# A nanobody against the strand and helix of Sporosarcina ubiquitin

Let's begin with an arginine. It sits on a strand of our target, ubiquitin from Sporosarcina, and offers a binder two things: a backbone to hydrogen bond with and a long side chain to lean against. Nearby lies a helix carrying both greasy and polar residues.

Here is the target, which may be one domain of the full protein: MYVEVTIDVKKYGAEEFDLRLSDLHTLKKLIDIAWQVRSISEKQREGHWIRVVNKNKAYPGYLTLAECGITTGDRVEVM

And here is our starting nanobody: QVQLQESGGGLVQAGGSLRLSCAASGNISSDDLMGWYRQAPGKEREFVAAIEGSDTLSYADSVKGRFTISRDNAKNTVYLQMNSLKPEDTAVYYCASLSNGYWGQGTQVTVSS

In silico complex, binder last:
Amino acid sequence: MYVEVTIDVKKYGAEEFDLRLSDLHTLKKLIDIAWQVRSISEKQREGHWIRVVNKNKAYPGYLTLAECGITTGDRVEVM
Amino acid sequence: QVQLQESGGGLVQAGGSLRLSCAASGNISSDDLMGWYRQAPGKEREFVAAIEGSDTLSYADSVKGRFTISRDNAKNTVYLQMNSLKPEDTAVYYCASLSNGYWGQGTQVTVSS
Repeated sequence: MYVEVTIDVKKYGAEEFDLRLSDLHTLKKLIDIAWQVRSISEKQREGHWIRVVNKNKAYPGYLTLAECGITTGDRVEVM
Repeated sequence: QVQLQESGGGLVQAGGSLRLSCAASGNISSDDLMGWYRQAPGKEREFVAAIEGSDTLSYADSVKGRFTISRDNAKNTVYLQMNSLKPEDTAVYYCASLSNGYWGQGTQVTVSS
């Protein structure tokens, strides 16, 4: 299923953006896309954790969006 | 090595439409994240849209609802359909293979009021 989420990368000095993708992708893949889109030069942090802001719960990068219950309209923060 | 060649730029009145094409020479994977960026004089290059595969999509807020990125893997080409163009869309538009860091030469889009 495709979901559209807002990617918050403010901790890395980059503007947020919206991404539509299959929820079968991992959170690591989402982070990789963010790094490429925003040209972030900092290294990704170990574990590739994402916090689902509106649910206030964090998940490691090896999980899929579906496994985390991430749906359209969610805001996710790269930790 | 991949070479990217943009086309379809030009002069258009506000409210008009243009379709940009980015033809890739050499092998690009359907897994490559391809993007459109633009740069107006005196400004930094800014993100416009990105596509990976056929269905992973991202748009800048300033173009969402007006621009559509798509790709034709058989033609090894990425498109940017630009509708409802505004003078502030005036820029050189660049195609990029973000996975590999390759950039096209750019195509000028000028939107007159």

Whenever I describe a structure or an effect on binding, I mean something computed rather than measured. Residues are numbered sequentially along each chain, with no antibody scheme.

Our arginine is target Arg20, and its backbone pairs with Leu57 in the nanobody's CDR2 loop. On the helix, target Gln36 meets Leu33 of CDR1 and Leu98 of CDR3, while target Val37 meets the binder's framework residues Tyr37 and Phe47. At each step, a script makes one or more substitutions in the best design so far, which I'll call the baseline.

## CDR2 and the surface around target Tyr2 and Leu21

We first set the variant with Asp55→Val and Thr56→Gln against the baseline, and its predicted binding is inferior. In the starting CDR2, Asp55 hydrogen bonds to target Tyr2 and rests against it, while Thr56 lies on target Leu21. Valine's side chain cannot make that bond, which may matter, but the variant has no reliable pose and either substitution could be responsible.

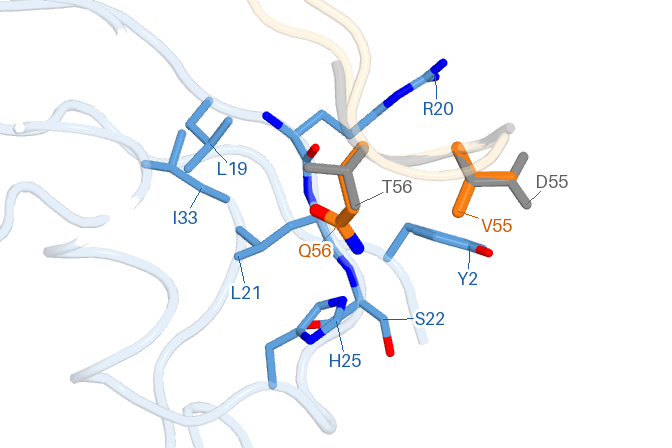
Asp55→Val and Thr56→Gln are laid onto the baseline pose, with old side chains gray, new ones orange, and target residues, including Tyr2 and Leu21, blue. In every panel, a dashed line is a polar contact in that particular model; the text goes by what most predictions agree on, which may be fewer bonds.

Next we evaluate Thr56→Arg with Tyr59→Phe, and the result is a far looser predicted binder. Arginine brings a long, charged chain to a position facing target Leu21. Binder Tyr59, which only grazes target Asp18, loses its hydroxyl. Charge beside a leucine seems a poor match, though the modelled complex is too uncertain to confirm it.

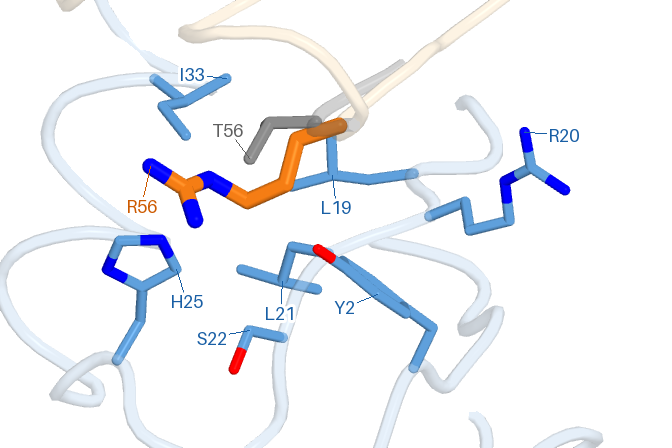
Thr56→Arg is overlaid on the baseline pose near target Leu21, His25 and Ile33.

Together, Thr56→Met, Leu57→Tyr and Ser99→His are unfavorable for predicted binding. The first two enlarge the side chains meeting target Leu21 and Arg20, and the third puts a ring where CDR3 brushes target Gln36. Crowding is possible, but without a dependable pose I can't locate the trouble.

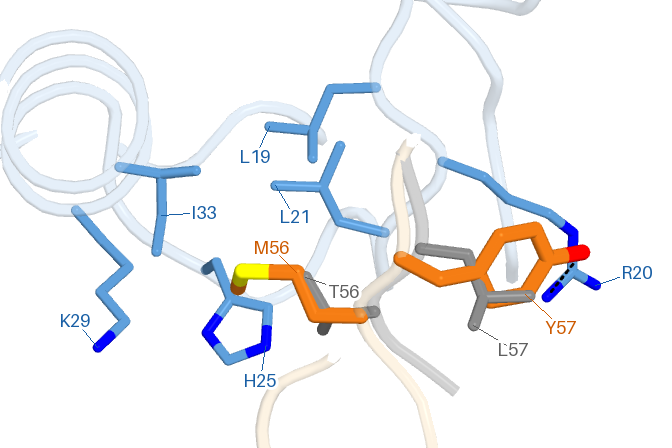
Thr56→Met and Leu57→Tyr appear with target Arg20, Leu21 and His25.

The variant carrying Ala50→Val, Thr56→Gln and Leu57→Trp goes up against the baseline, and its computed binding is far inferior. Binder Ala50 only just reaches target Val37, while the other two positions already lie against the target strand. All three grow, perhaps beyond the room available, and no convincing arrangement emerges.

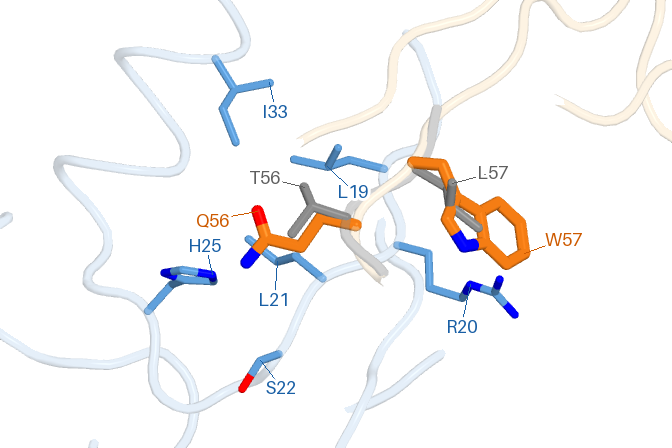
Leu57→Trp and Thr56→Gln are placed on the baseline pose beside target Leu19, Arg20 and Leu21.

Now it is Asp55→Leu alone under evaluation, and we get a much looser binder in the prediction. Leucine is roughly aspartate's shape but cannot accept a hydrogen bond from target Tyr2 through its side chain. The pose becomes uncertain, and I infer that this site prefers a polar partner.

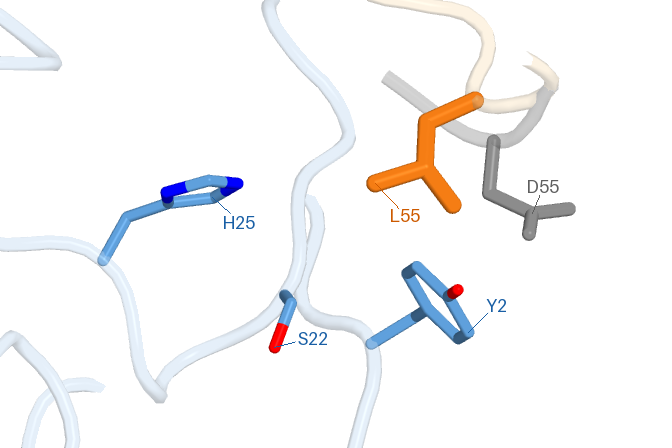
Asp55→Leu is superimposed on the baseline pose near target Tyr2, Ser22 and His25.

Thr56→Trp is strongly unfavorable for modelled binding. A compact residue resting on target Leu21 gives way to the largest side chain available. We have no trustworthy new contacts, but a rigid double ring may simply be too much to fit here.

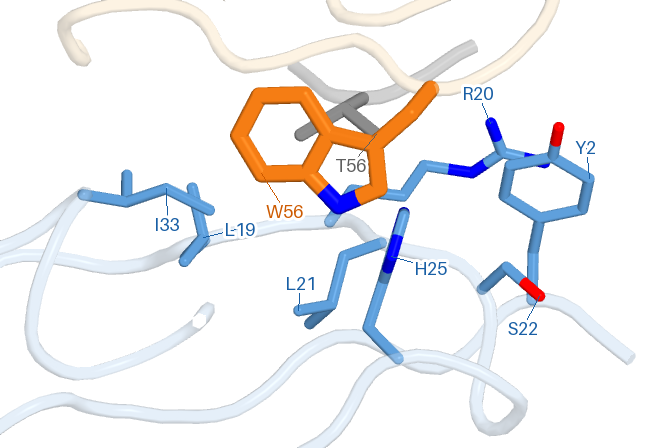
Thr56→Trp is shown among target Leu19, Leu21, His25 and Ile33.

## The helix face and the neighboring strand

We compare the Leu33→Thr, Glu52→Phe and Leu57→Pro variant with the baseline, and predicted binding is far inferior. Binder Leu33 normally covers target Ile33 and Gln36, and binder Glu52 forms a salt bridge with target Lys29. Threonine offers less greasy surface, phenylalanine has no charge, and proline lacks the backbone hydrogen used in strand pairing. Any of these could explain why the variant finds no settled pose.

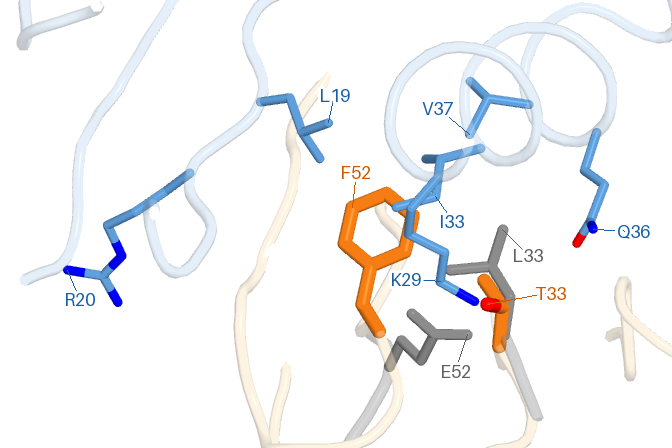
Glu52→Phe and Leu33→Thr are laid onto the baseline pose by target Lys29, Ile33 and Gln36.

This step tests Thr56→Val, and the nanobody is expected to bind more loosely than the baseline. Valine keeps threonine's branched shape beside target Leu21, exchanging a hydroxyl for a methyl. That sounds suitable for a leucine neighbor, yet the pose is unreliable, and the contacts don't explain the loss.

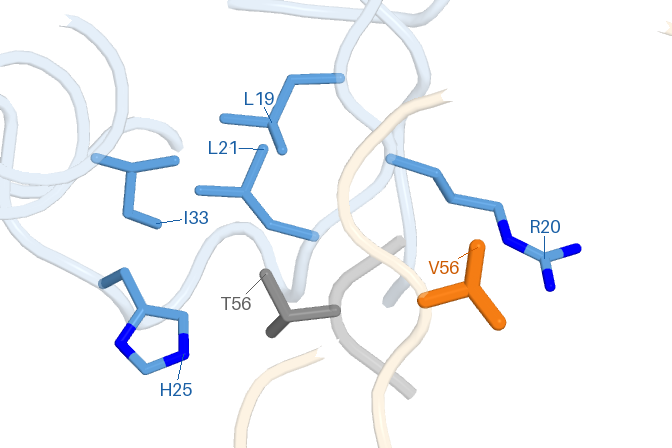
Thr56→Val is overlaid on the baseline pose next to target Leu21, His25 and Ile33.

Ser58→Asn is very unfavorable for computed binding. This CDR2 serine hydrogen bonds to the backbone of target Asp18 and nestles against target Leu19. Asparagine can also hydrogen bond, so I suspect its larger polar group is hard to accommodate, although we have no firm pose to inspect.

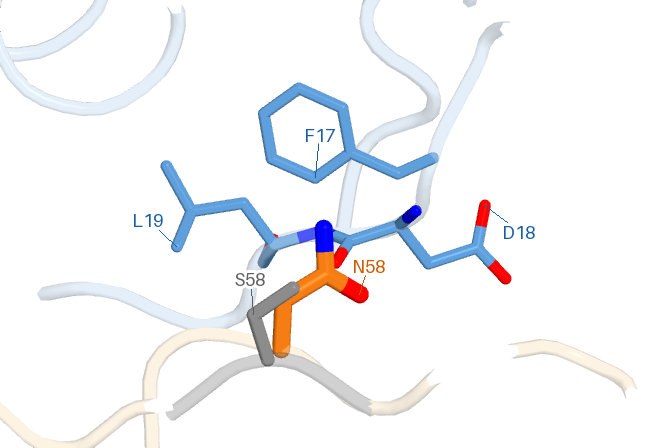
Ser58→Asn is placed on the baseline pose alongside target Phe17, Asp18 and Leu19.

Set against the baseline, the Leu33→Phe and Leu57→Val variant has far inferior predicted binding. One substitution presents a rigid ring to target Ile33 and Gln36, and the other shortens the chain lying on target Arg20. Their effects can't be separated, and the new contacts are uncertain. Our baseline is still the starting design.

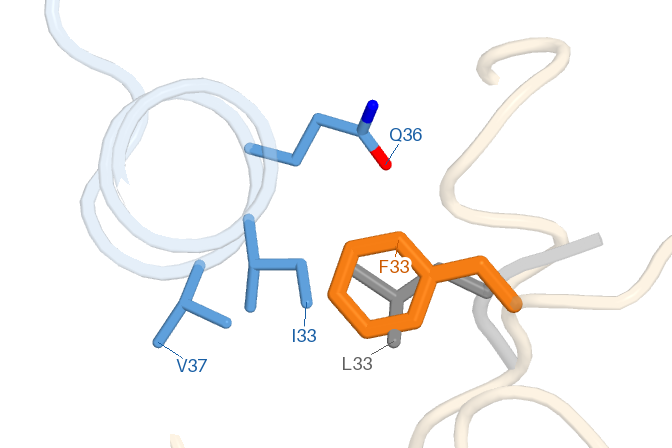
Leu33→Phe is superimposed on the baseline pose facing target Ile33, Gln36 and Val37.

## The strand around target Asp18, and CDR3 on the helix

We evaluate Leu57→His with Tyr59→Trp, and the result is a far tighter predicted binder. His57 keeps the backbone bond to target Arg20 but gives up the packing. Where tyrosine hardly reached target Asp18, Trp59 spreads over target Glu4, Asp18 and Arg20, with backbone pairing and a further hydrogen bond to Asp18.

The neighbors adjust too. Binder Phe47, Ser58 and Leu98 gain contact with target Arg38, Phe17 and Val37, respectively. Ser58 loses its bond to the target backbone, and binder Lys64 its salt bridge to target Glu4. Tryptophan's broad ring looks like the main contributor, but the substitutions arrive together, and both enter the new baseline.

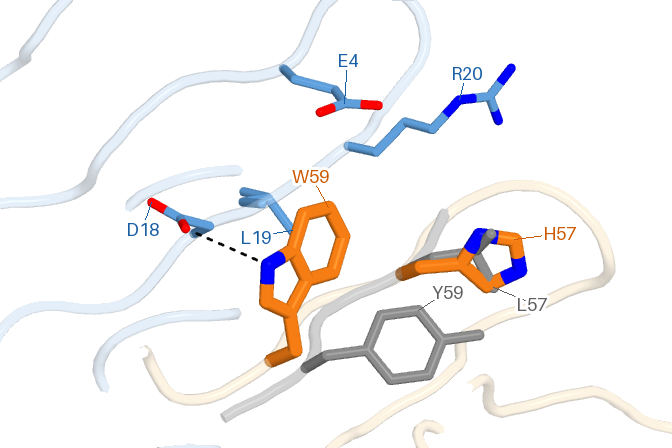
Tyr59→Trp and Leu57→His appear with target Glu4, Asp18, Leu19 and Arg20.

Trp59→Lys is highly unfavorable for predicted binding. You might expect a positive charge to suit target Glu4 and Asp18, yet the nanobody can no longer be placed with confidence. This suggests that the ring's broad surface provides something an opposite charge cannot replace.

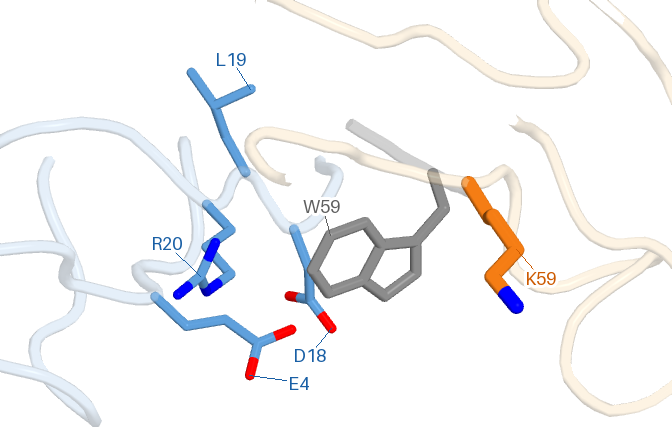
Trp59→Lys is shown beside target Glu4, Asp18 and Arg20.

When the Ser99→Thr variant is set against the baseline, their computed binding is indistinguishable. Both side chains merely skim target Gln36, so the extra methyl in CDR3 apparently finds little to do. We keep serine.

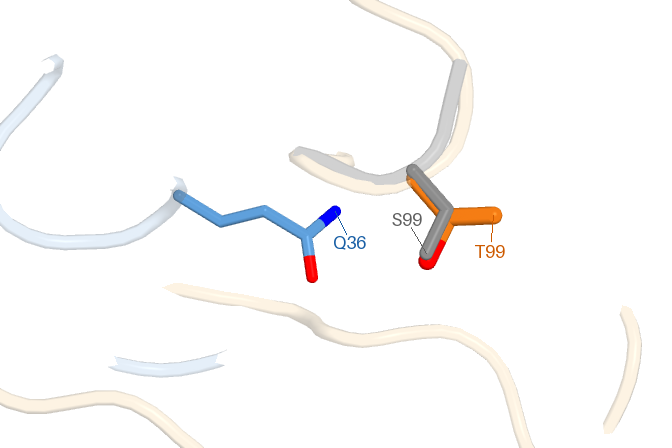
Ser99→Thr is shown next to target Gln36.

Now Ser58→Ala is on trial, and it gives a much tighter binder by prediction. Serine lay against target Phe17 and Leu19, and alanine keeps only Phe17, so added contacts at this position aren't the explanation. Remember, though, that serine has already lost its hydrogen bond to target Asp18. Removing an unpartnered hydroxyl from greasy surroundings plausibly lowers the cost of burial. Ala58 joins the baseline.

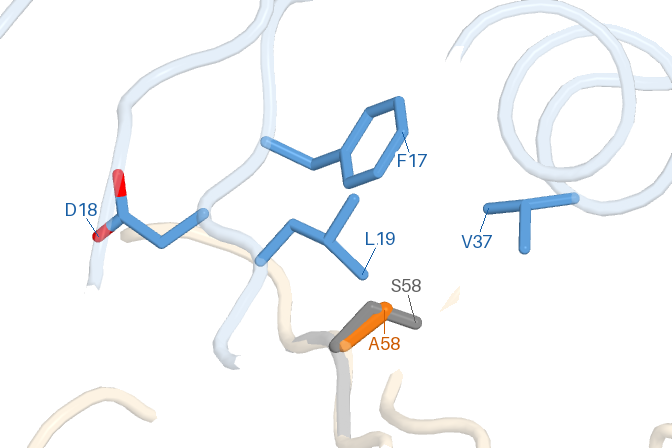
Ser58→Ala appears among target Phe17, Asp18, Leu19 and Val37.

Ala58→Val with Ser99→Lys is unfavorable for modelled binding. Valine reaches target Leu19 and Ile33 as well as Phe17, while binder Phe47 loses its own hold on Phe17 and binder Lys64 settles against target Asp18. Lys99 rests on target Gln36 but brings its positive charge near target Lys29. Either crowding at 58 or repulsion at 99 could outweigh the added contacts.

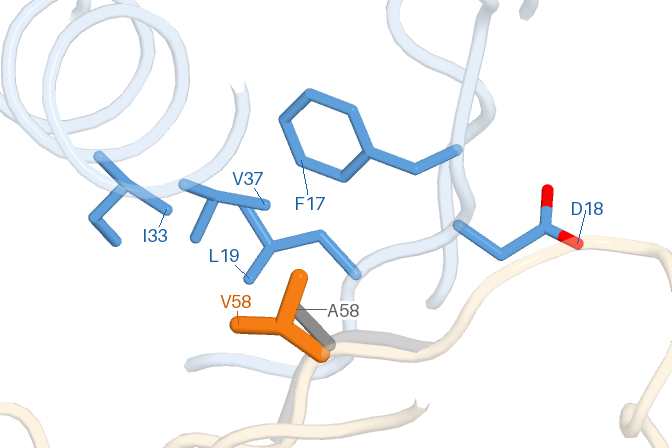
Ala58→Val is shown with target Phe17, Leu19 and Ile33.

## The patches at target Leu21 and Val37

We set the Thr56→Ser and Ser99→His variant against the baseline, and its predicted binding is inferior. Without threonine's methyl, position 56 goes from packing on target Leu21 to glancing contact with it and its neighbors. His99 leans on target Gln36, but binder Leu98 loses target Val37. Lost hydrophobic contact in either place may be the cause.

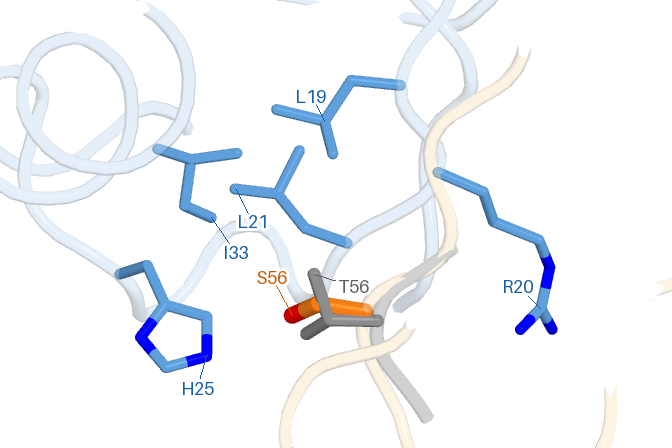
Thr56→Ser appears near target Arg20, Leu21, His25 and Ile33.

Here it is Leu98→Pro that we evaluate, and the computed result is a looser binder. The CDR3 leucine covers target Gln36 and Val37, whereas proline scarcely reaches Gln36. Binder Ser99 moves into contact with Gln36, apparently without making up the difference. Leucine's reach probably matters, though proline may also reshape the loop.

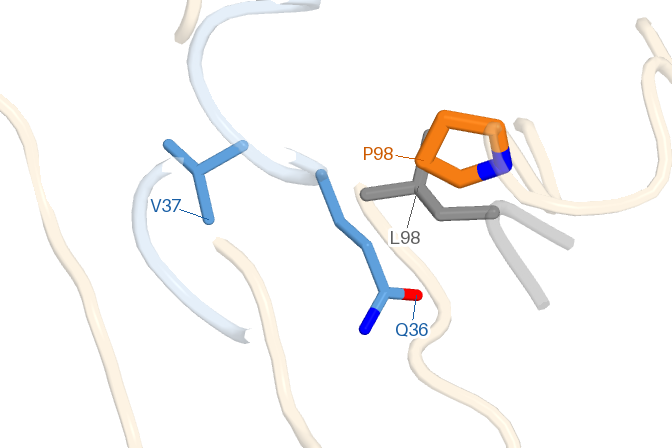
Leu98→Pro is shown facing target Gln36 and Val37.

Ser54→Glu, Thr56→Ile and His57→Leu are together favorable for predicted binding. Position 54 has no lasting target contact before or after. Ile56 keeps target Leu21 and adds His25, while Leu57 retains the backbone bond to target Arg20 and again lies along that residue. Extra hydrophobic packing is a reasonable explanation, but no single substitution can take the credit. All three are carried forward.

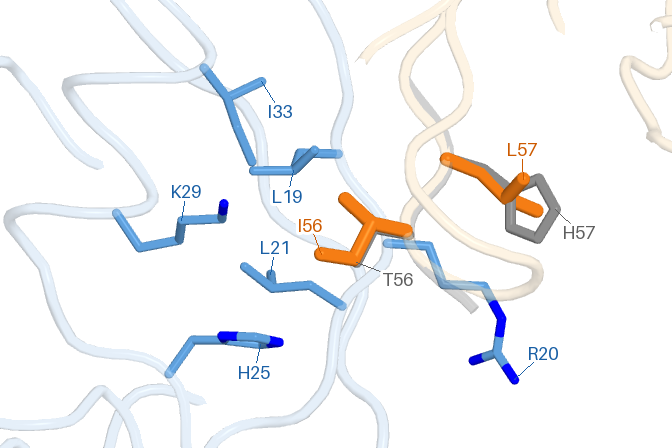
Thr56→Ile and His57→Leu appear with target Arg20, Leu21 and His25.

## The whole interface

That gives us the best design overall: QVQLQESGGGLVQAGGSLRLSCAASGNISSDDLMGWYRQAPGKEREFVAAIEGEDILAWADSVKGRFTISRDNAKNTVYLQMNSLKPEDTAVYYCASLSNGYWGQGTQVTVSS

It differs from the start by Ser54→Glu, Thr56→Ile, Ser58→Ala and Tyr59→Trp, with position 57 back at leucine. Its predicted binding is far better than the starting design's, and its interface is modelled with confidence.

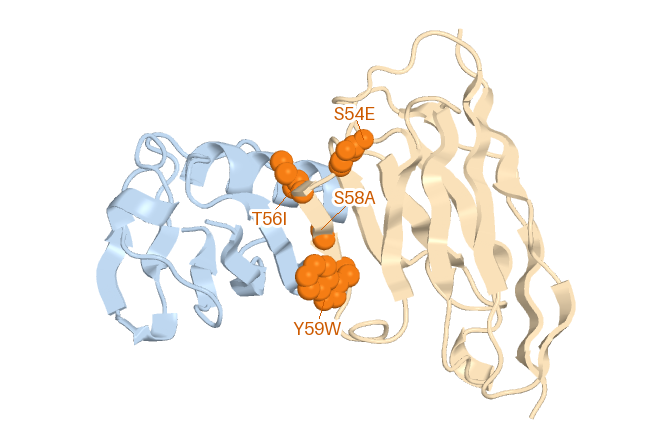
The whole final complex is shown with the target pale blue, the binder pale orange, and side chains that differ from the start as orange spheres.

So what does this target want? The predictions favor a CDR2 that pairs with the target strand, through binder 57 at Arg20 and binder 59 at Asp18. They favor a broad tryptophan at 59 and, alongside it, a small nonpolar alanine at 58 facing target Phe17. Isoleucine at 56 and leucine at 57 do well in combination, although valine's loss at 56 in the starting design warns us that greasiness alone is not enough.

Around that core, the favored design keeps Asp55 as a polar partner for target Tyr2 and Glu52 opposite target Lys29. Binder Leu33, Phe47 and Leu98 cover the helix, and binder Tyr37 hydrogen bonds to its backbone, though of these four only Leu98 is tested alone. The predictions argue against a greasy residue at 55, tryptophan at 56, asparagine at 58, lysine at 59 and proline at 98. Above all, they favor bulk at 59 and very little of it next door at 58.